# A nanobody against a Salinarimonas ramus antitoxin-domain protein

An arginine near the start of the target chain lies far in sequence from most of the binding site, a largely helical surface of mixed charged and nonpolar side chains. The target is the antitoxin Xre/MbcA/ParS-like toxin-binding domain-containing protein of Salinarimonas ramus, and the binder is a nanobody. All structures and binding changes here are computed, and none is confirmed by measurement.

Target sequence: MARGVCGRLDVIRDKGMIPSADLAKIIDASPETVSRWRQGRAHPRPEAERMILQLEYVVEQLSGIYEPAEARLWLFSPQKLLDGATPVDAIRQGRIDDVRRLVDESRDGVYM

Starting nanobody: EVQLVESGGGLVQAGGSLRLSCVASGIGSSLDYMAWYRQPPGNERDWVATIRDDSTDYADSVKGRFTVSRDNAKNTLYLQMNSLEPEDTATYYCWDIMTFIWGQGTLVTVSS

Backbone model:
């Protein structure tokens, strides 16, 4: 099992269908910077690490109910319960509690 | 609303050991997604370890010397630090990834 940041990025890629290029855009980092994290040559600063860890958490939760393509669609689609924001945007904005609530409702099958 | 309080820091000679504690309290507190960071004097915070459910990842510089553990009954995260080196001198912080709450830190000084 891959460890550290590389393993977190693998989960995001494999279970969320979000490759490193897309992740770089999400967290406002260059592709070169993400490559350095993946190689273990650098560790992300706290703000970037927050977003990586929170995105990984959400992707893991979604993997129990969605295939990777479906999880990606969910993450990048505007959500009424997020006031029209996408879950990715909400994570970037520090709204992880709102995203967690929406994930819980999706897992419970509650229609909103 | 989540609060984290670190303790257990102090002065220790090189080769020695310390155990740091991080007590979590407040509504929504959990030990499932936590991290330890440290800030050496005059430097930025460096990553030490990340706890994700039942797995823990360590920075290469501390692997084999530091161990994270939890006591869920006490809602406490521990960092056992063995074979301490002068470069381990830093203020150590615990961090709740889901709430983005940091503790206030506990100072560890390792003398040569």
């Amino acid at each position: 099992m891959a460890r550290g940041v590389c393993g977190r990025l693998d989960v995001i890629r494999d279970k969320g269908m979000i490759p490193s290029a897309d992740l770089a855009k999400i967290i406002d980092a260059s592709p070169e910077t993400v490559s350095r994290w993946r190689q273990g040559r650098a560790h992300p600063r706290p703000e970037a690490e927050r977003m990586i860890l929170q995105l990984e958490y959400v992707v893991e939760q979604l993997s129990g109910i969605y295939e990777p393509a479906e999880a990606r669609l969910w993450l990048f689609s505007p959500q009424k319960l997020l006031d029209g924001a996408t879950p990715v945007d909400a994570i970037r904005q520090g709204r992880i509690d709102d995203v967690r609530r929406l994930v819980d409702e999706s897992r419970d099958g509650v229609y909103m | 609303e989540v609060q984290l309080v670190e303790s257990g820091g102090g002065l220790v000679q090189a080769g020695g050991s310390l155990r740091l504690s991080c007590v979590a309290s407040g509504i929504g507190s959990s030990l499932d997604y936590m991290a330890w960071y440290r800030q050496p004097p005059g430097n930025e915070r460096d990553w030490v370890a990340t706890i994700r459910d039942d797995s823990t990842d360590y920075a290469d510089s501390v692997k084999g010397r530091f161990t994270v553990s939890r006591d869920n009954a006490k809602n406490t995260l521990y960092l056992q630090m063995n074979s301490l080196e002068p470069e381990d001198t830093a203020t150590y912080y615990c961090w709740d990834i889901m709430t983005f709450i940091w503790g206030q830190g506990t100072l560890v000084t390792v003398s040569s």

Numbering is sequential along each chain and follows no antibody scheme. The arginine is target R8, which forms a salt bridge with binder D57 in CDR2. Nearby, binder R52 pairs with target E56, while CDR1 and CDR3 lie against the helix bearing target R50, L53 and Y57. Each variant is made from the best design so far, called the working design, and compared with it.

## R52->K/D57->Y

The R52->K/D57->Y variant is predicted to be strongly destabilizing for binding. In the starting design, these CDR2 residues form salt bridges with target E56 and R8, respectively. Lysine keeps the positive charge, but tyrosine replaces a small acid with a neutral ring. The variant has no reliable modelled placement on the target, and the effects of its mutations cannot be separated.

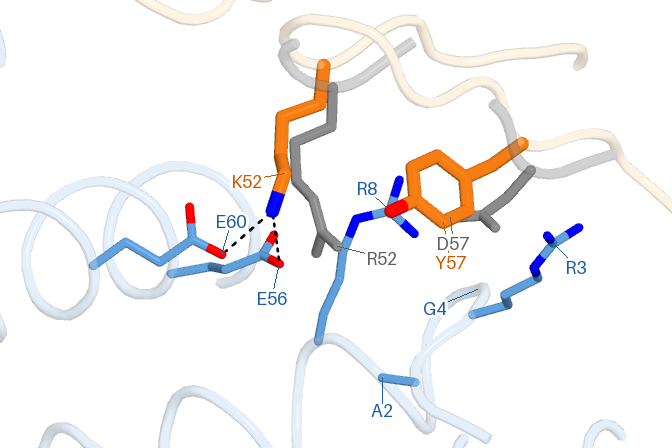
Binder R52->K/D57->Y near target R8, E56 and E60, with old side chains in gray, new ones in orange and target residues in blue. Dashes in these pictures mark polar contacts in a single prediction; only those that persist from model to model count as bonds in the text.

## T50->L

For the T50->L variant, the predicted strength of binding shrinks sharply. Binder T50, in CDR2, rests against target R8 and L53. Leucine might seem a good partner for another leucine, but no dependable complex emerges. Its extra bulk or lack of a hydroxyl may be responsible.

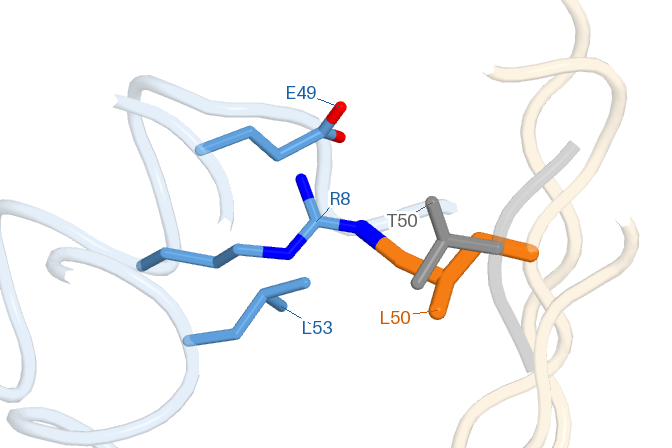
Binder T50->L beside target R8, E49 and L53.

## D57->E

Were the binder to take on D57->E, the expected result would be a loss of binding. Aspartate touches target G4 and pairs with target R8. Glutamate carries the same charge one methylene farther out, yet the binder's position becomes uncertain, suggesting that reach matters as well as charge.

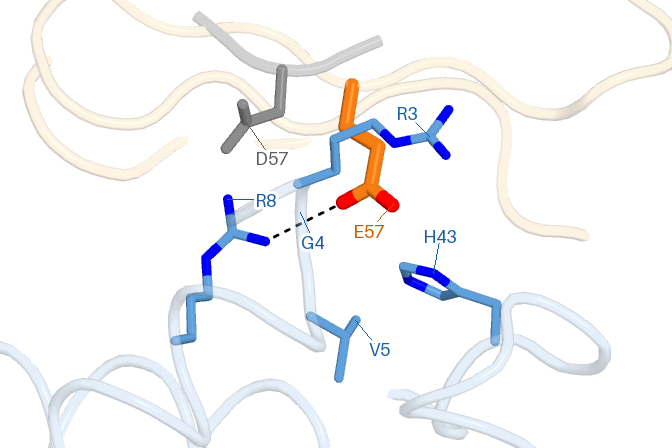
Binder D57->E near target G4, V5 and R8.

## D53->M/D54->G

Our model suggests that D53->M/D54->G enhances recognition of the target. Neither CDR2 position makes a steady contact before or after, and the salt bridge from binder E44 to target R45 disappears, so the contacts do not explain the gain. Removing negative charge near the acidic target E56 and E60 may help, as may a more flexible loop. This variant becomes the working design.

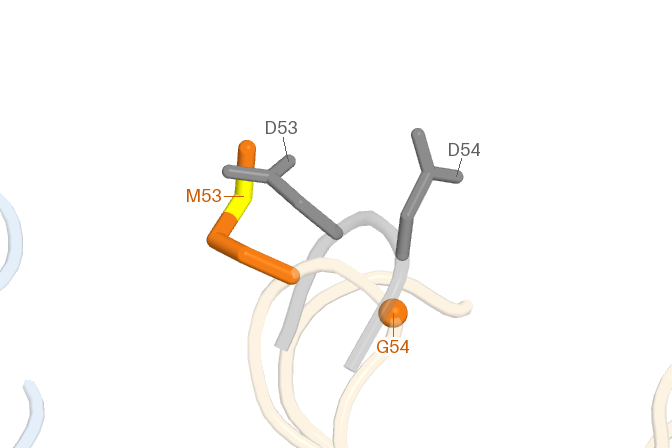
Binder D53->M/D54->G, with no target residue close enough to be drawn.

## I97->S/T99->N

The I97->S/T99->N variant is computed to be stabilizing for binding. In CDR3, serine gives up isoleucine's contact with target R50 but keeps the contact with target L53 and the backbone hydrogen bond to target Q54. Binder position 99 has no lasting contact in either form.

Elsewhere, binder T50 and W95 gain contact with target L53, binder M53 reaches target E60, and binder R52 stops pressing against target R8. A smaller residue at 97 may let the surfaces settle together, although neither mutation is tested alone. Both are carried forward.

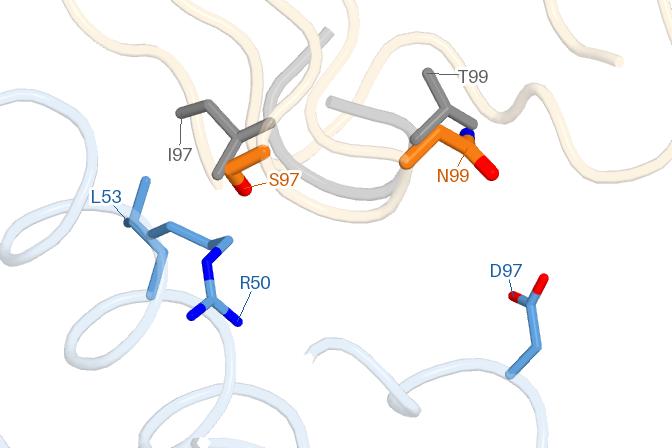
Binder I97->S/T99->N near target R50, L53 and D97.

## F100->I

For the F100->I variant, the predicted strength of binding grows. The CDR3 phenylalanine lies against target P46, E47 and R50, whereas isoleucine touches target R50 and G94. A compact, branched hydrocarbon may fit better than a flat ring beside the nonpolar stem of the arginine. I100 joins the working design.

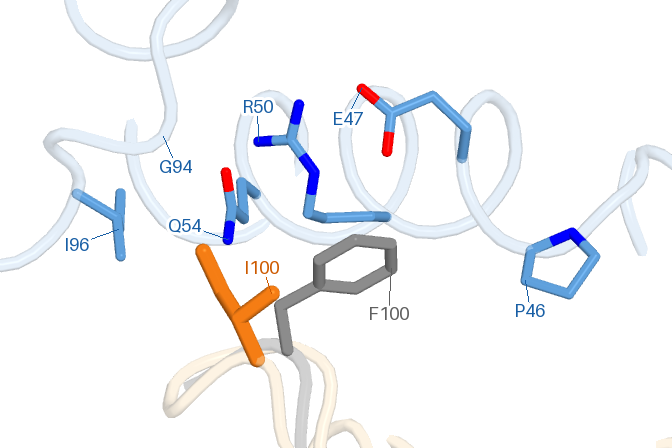
Binder F100->I among target P46, E47, R50 and G94.

## D57->Y

Were the binder to take on D57->Y alone, the predicted result would be a large loss of binding. In the working design, D57 both pairs with target R8 and hydrogen-bonds to the backbone of target G4. Tyrosine lacks the charge and is much larger, and the model finds no convincing arrangement for the complex. This mutation could therefore account for the earlier R52->K/D57->Y result by itself.

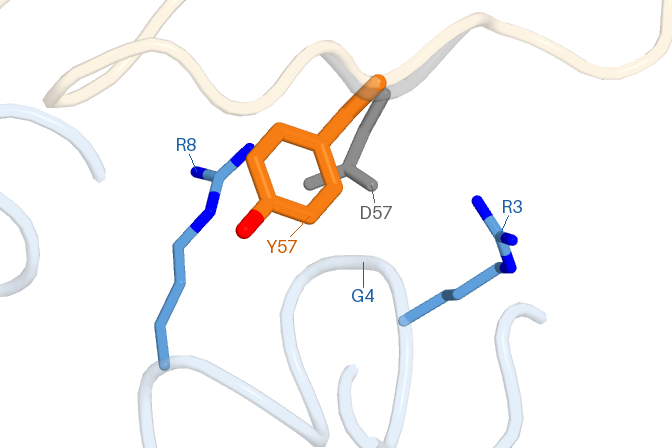
Binder D57->Y, laid onto the earlier design's pose, near target R3, G4 and R8.

## M53->R/S97->R

Our model suggests that M53->R/S97->R severely hinders recognition of the target. Binder M53 lies along target E56 and E60, where arginine looks attractive on charge alone. Binder S97, however, sits against target L53, where a long cation could crowd the interface and approach target R50. Without a trustworthy structure for the variant, either mutation may be responsible.

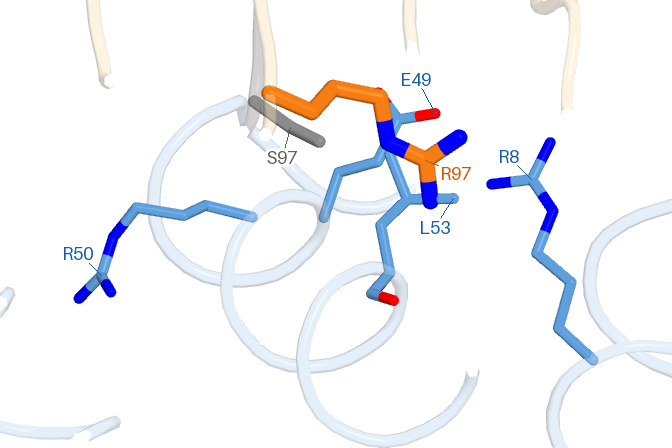
Binder S97->R, laid onto the earlier design's pose, near target E49, R50 and L53.

## R52->K/M98->L

The R52->K/M98->L variant is predicted to be roughly neutral for binding. Lysine loses arginine's contact with target L53, but avoids the like charge of target R8 and forms salt bridges with both target E56 and E60. In CDR3, leucine retains only target Y57 from methionine's reach across target Q54, Y57, I96 and R100.

Binder Y33 gains a hydrogen bond to target E60, and the backbone of binder S55 gains one to target R8. Meanwhile, binder D57 loses its salt bridge and binder M53 leaves target E60. Gains and losses appear to balance, and the working design stands.

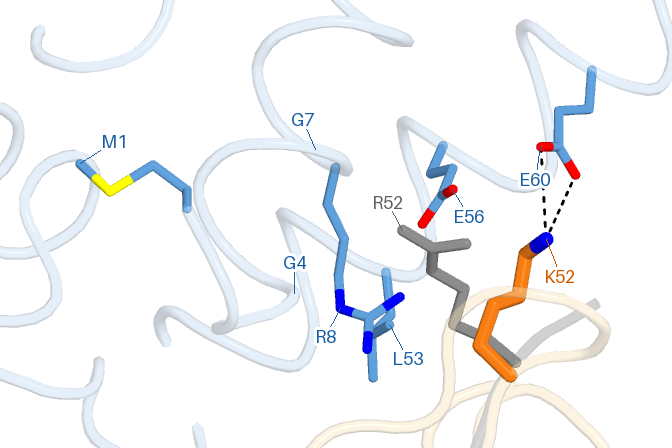
Binder R52->K near target R8, L53, E56 and E60.

## I100->R

For the I100->R variant, predicted binding weakens greatly. Binder I100 offers a nonpolar surface to target R50 and G94, and arginine would bring a second positive charge beside R50. Repulsion is a plausible cause, though the modelled complex is too uncertain to show it.

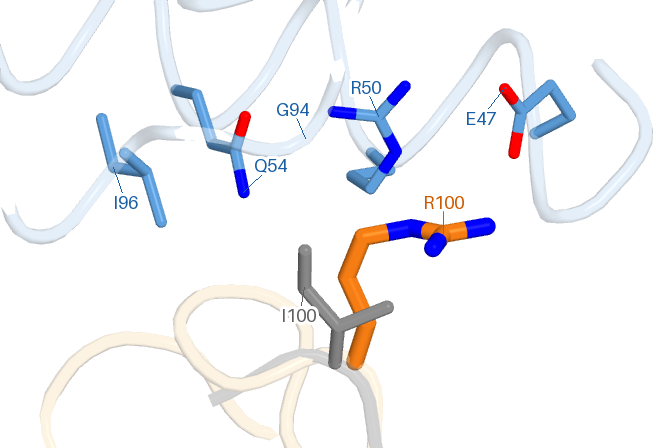
Binder I100->R, laid onto the earlier design's pose, near target E47, R50 and G94.

## Y33->H/M53->G

Were the binder to take on Y33->H/M53->G, the expected result would be a steep loss of binding. Binder Y33, in CDR1, spans target L53 and Y57, while the smaller histidine reaches only Y57. Glycine removes the side chain that covered target E56 and E60.

Binder W95 also loses target L53, and binder D57 loses its hydrogen bond to target G4. A new salt bridge from binder R52 to target E60 apparently cannot make up for the looser fit.

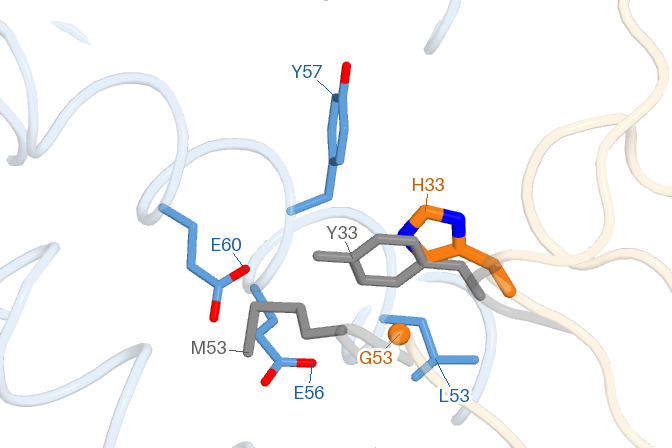
Binder Y33->H/M53->G near target L53, E56, Y57 and E60.

## Y33->L/I100->G

Our model suggests that Y33->L/I100->G greatly hinders recognition of the target. Leucine still touches target L53 and Y57, but glycine abandons target R50 and G94. Binder M98 also loses target Q54, and binder R52 presses against target R8. The missing side chain at 100 is the most visible change, although losing the aromatic ring at 33 may contribute too.

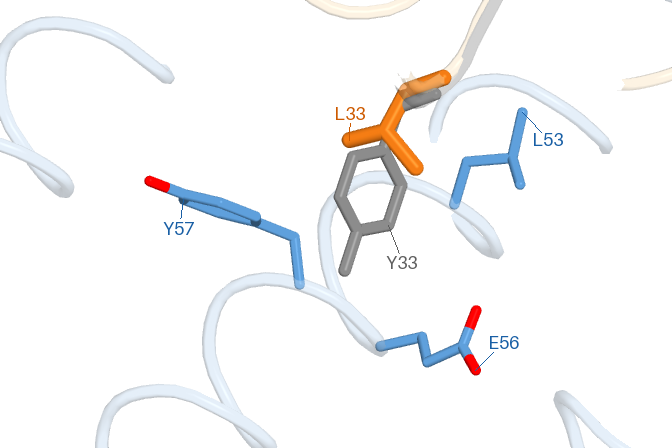
Binder Y33->L beside target L53, E56 and Y57.

## T50->Y

The T50->Y variant is computed to be strongly destabilizing for binding. Tyrosine preserves contact with target R8 and L53 but loses the hydrogen bond that threonine now makes to target E49. Binder R52 also parts from target L53. Together with T50->L, this suggests a confined space suited to a small side chain with a hydroxyl close to the backbone.

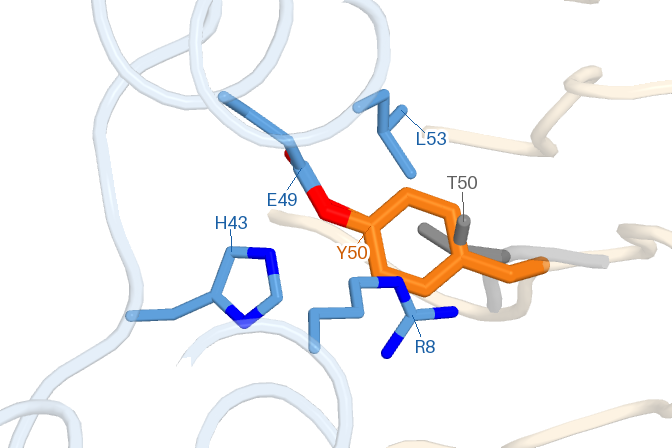
Binder T50->Y among target R8, H43, E49 and L53.

## D57->S

For the D57->S variant, the predicted strength of binding falls steeply. Serine makes a neutral hydrogen bond to target R8 in place of the salt bridge and no longer engages target G4. Binder W95 also loses target L53. Since glutamate and tyrosine also weaken predicted binding, this position seems to need aspartate's charge and short reach together.

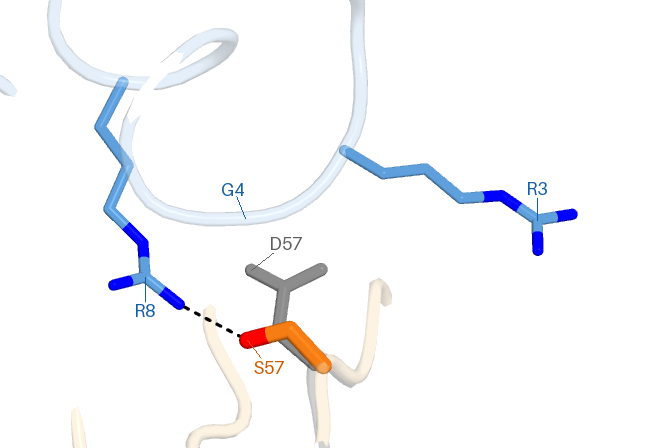
Binder D57->S near target R3, G4 and R8.

## Y33->H

Were the binder to take on Y33->H alone, the predicted result would be a loss of binding. Histidine keeps tyrosine's contacts with target L53 and Y57, so the contacts do not explain the decline. Its smaller, more polar ring may cover them less well. The loss is milder than with Y33->H/M53->G, which implies that binder M53 contributes in its own right.

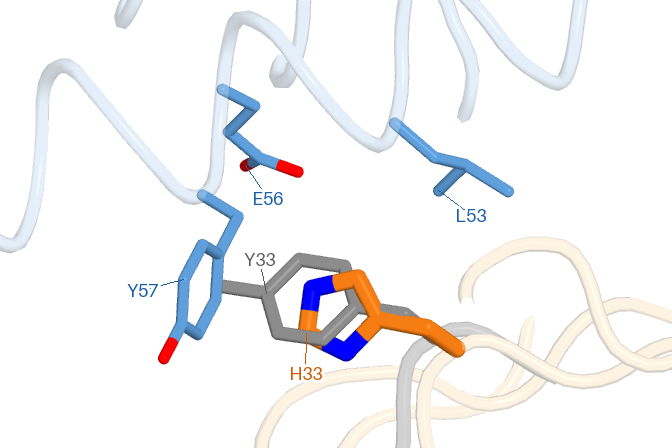
Binder Y33->H beside target L53, E56 and Y57.

## R52->K/I100->M

Our model suggests that R52->K/I100->M hinders recognition of the target. Lysine again pairs with target E56 and E60 while leaving target L53, and methionine keeps isoleucine's contacts with target R50 and G94. Binder S97 gains target R50, but binder T50 loses target R8, binder M53 loses target E60, and binder W95 loses target E49. The added salt bridge does not appear to offset these changes, and neither mutation can be singled out.

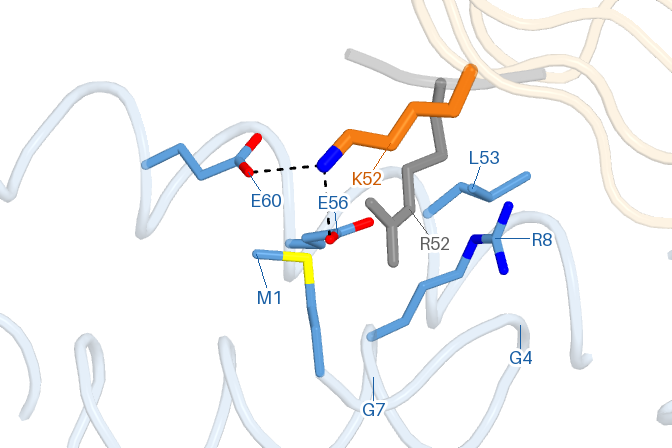
Binder R52->K near target R8, L53, E56 and E60.

## W95->K

The W95->K variant is predicted to be highly destabilizing for binding. This CDR3 tryptophan spreads across target P46, E49, R50 and L53. Lysine could in principle pair with target E49, but it lacks the broad ring and would sit near target R50. No well-defined complex is obtained, consistent with a need for a large, mostly nonpolar surface here.

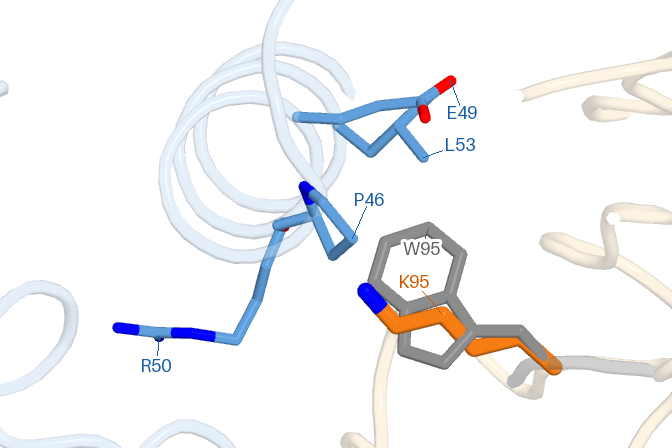
Binder W95->K, laid onto the earlier design's pose, near target P46, E49, R50 and L53.

## Y33->F/T50->N

For the Y33->F/T50->N variant, expected binding drops sharply. Phenylalanine keeps the ring that faces target L53 and Y57 but lacks its hydroxyl. Asparagine replaces threonine's methyl and hydroxyl with an amide, which may suit target L53 and E49 less well. The binder cannot be placed reliably, so the separate effects remain unknown.

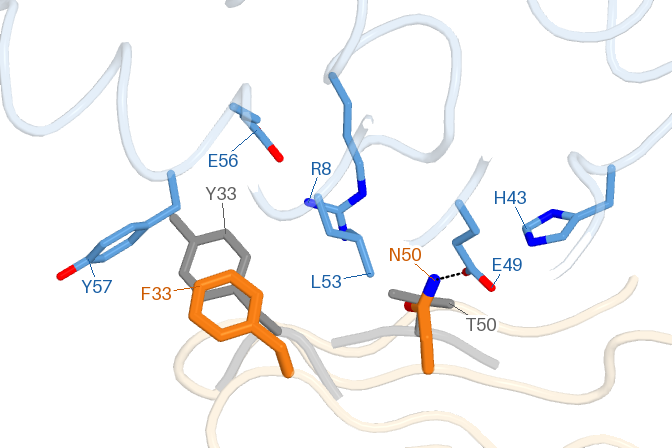
Binder Y33->F/T50->N near target R8, E49, L53 and Y57.

## T50->I/D57->T

Were the binder to take on T50->I/D57->T, the predicted result would be a major loss of binding. Isoleucine keeps threonine's branching but cannot hydrogen-bond to target E49, and threonine at 57 offers no charge to target R8. The model yields no credible binding arrangement, in keeping with the sensitivity of both positions when mutated singly.

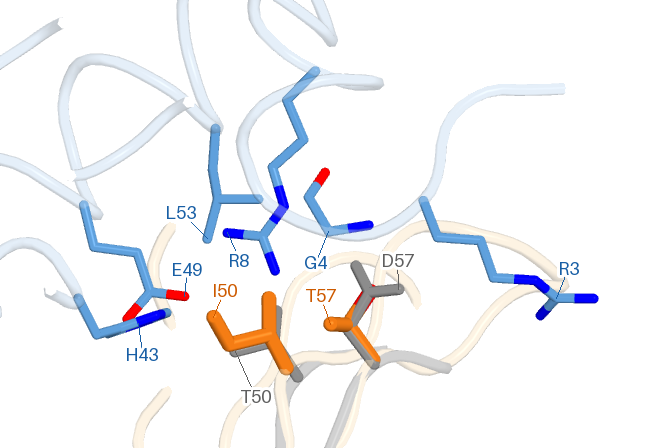
Binder T50->I/D57->T, laid onto the earlier design's pose, near target G4, R8, E49 and L53.

## The resulting design

The best design overall carries D53->M/D54->G/I97->S/T99->N/F100->I. It is predicted to bind far better than the starting nanobody, and its interface is modelled with confidence.

Final nanobody: EVQLVESGGGLVQAGGSLRLSCVASGIGSSLDYMAWYRQPPGNERDWVATIRMGSTDYADSVKGRFTVSRDNAKNTLYLQMNSLEPEDTATYYCWDSMNIIWGQGTLVTVSS

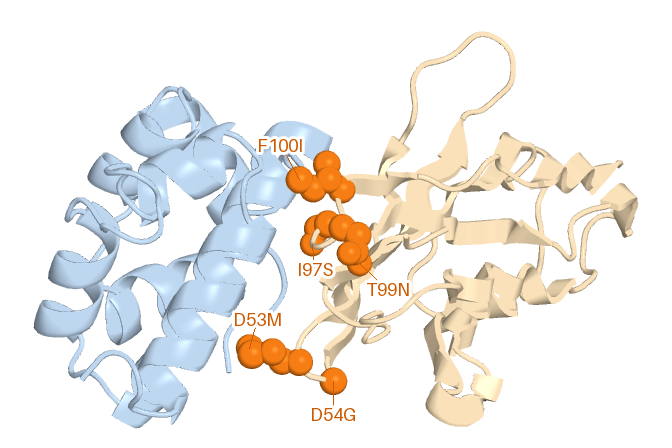
The final complex, with the target in pale blue, the binder in pale orange and side chains that differ from the start as orange spheres.

## What this target wants from a binder

The predictions favor close, largely nonpolar coverage of the helix bearing target R50, L53 and Y57. On the binder, this means a broad tryptophan at 95, tyrosine at 33 and a compact, branched isoleucine at 100. Binder M53 covers target E56 and E60, and binder M98 extends toward target I96 and R100. Serine at 97, glycine at 54 and asparagine at 99 belong to favored pairs of mutations, but their individual value is unresolved.

The favored polar contacts come from short side chains: binder D57 for target R8 and the G4 backbone, and binder T50 for target E49. A positive residue at binder 52 pairs with target E56, and lysine shows no net advantage over arginine in the combinations tried. Binder framework residues Y37, E44, W47 and W102 meet the target from H43 to E49, but remain untested.

The predictions argue against enlarging binder T50, changing the length or charge of binder D57, stripping side chains from binder 53 or 100, and placing positive charge at binder 95 or 100 beside target R50.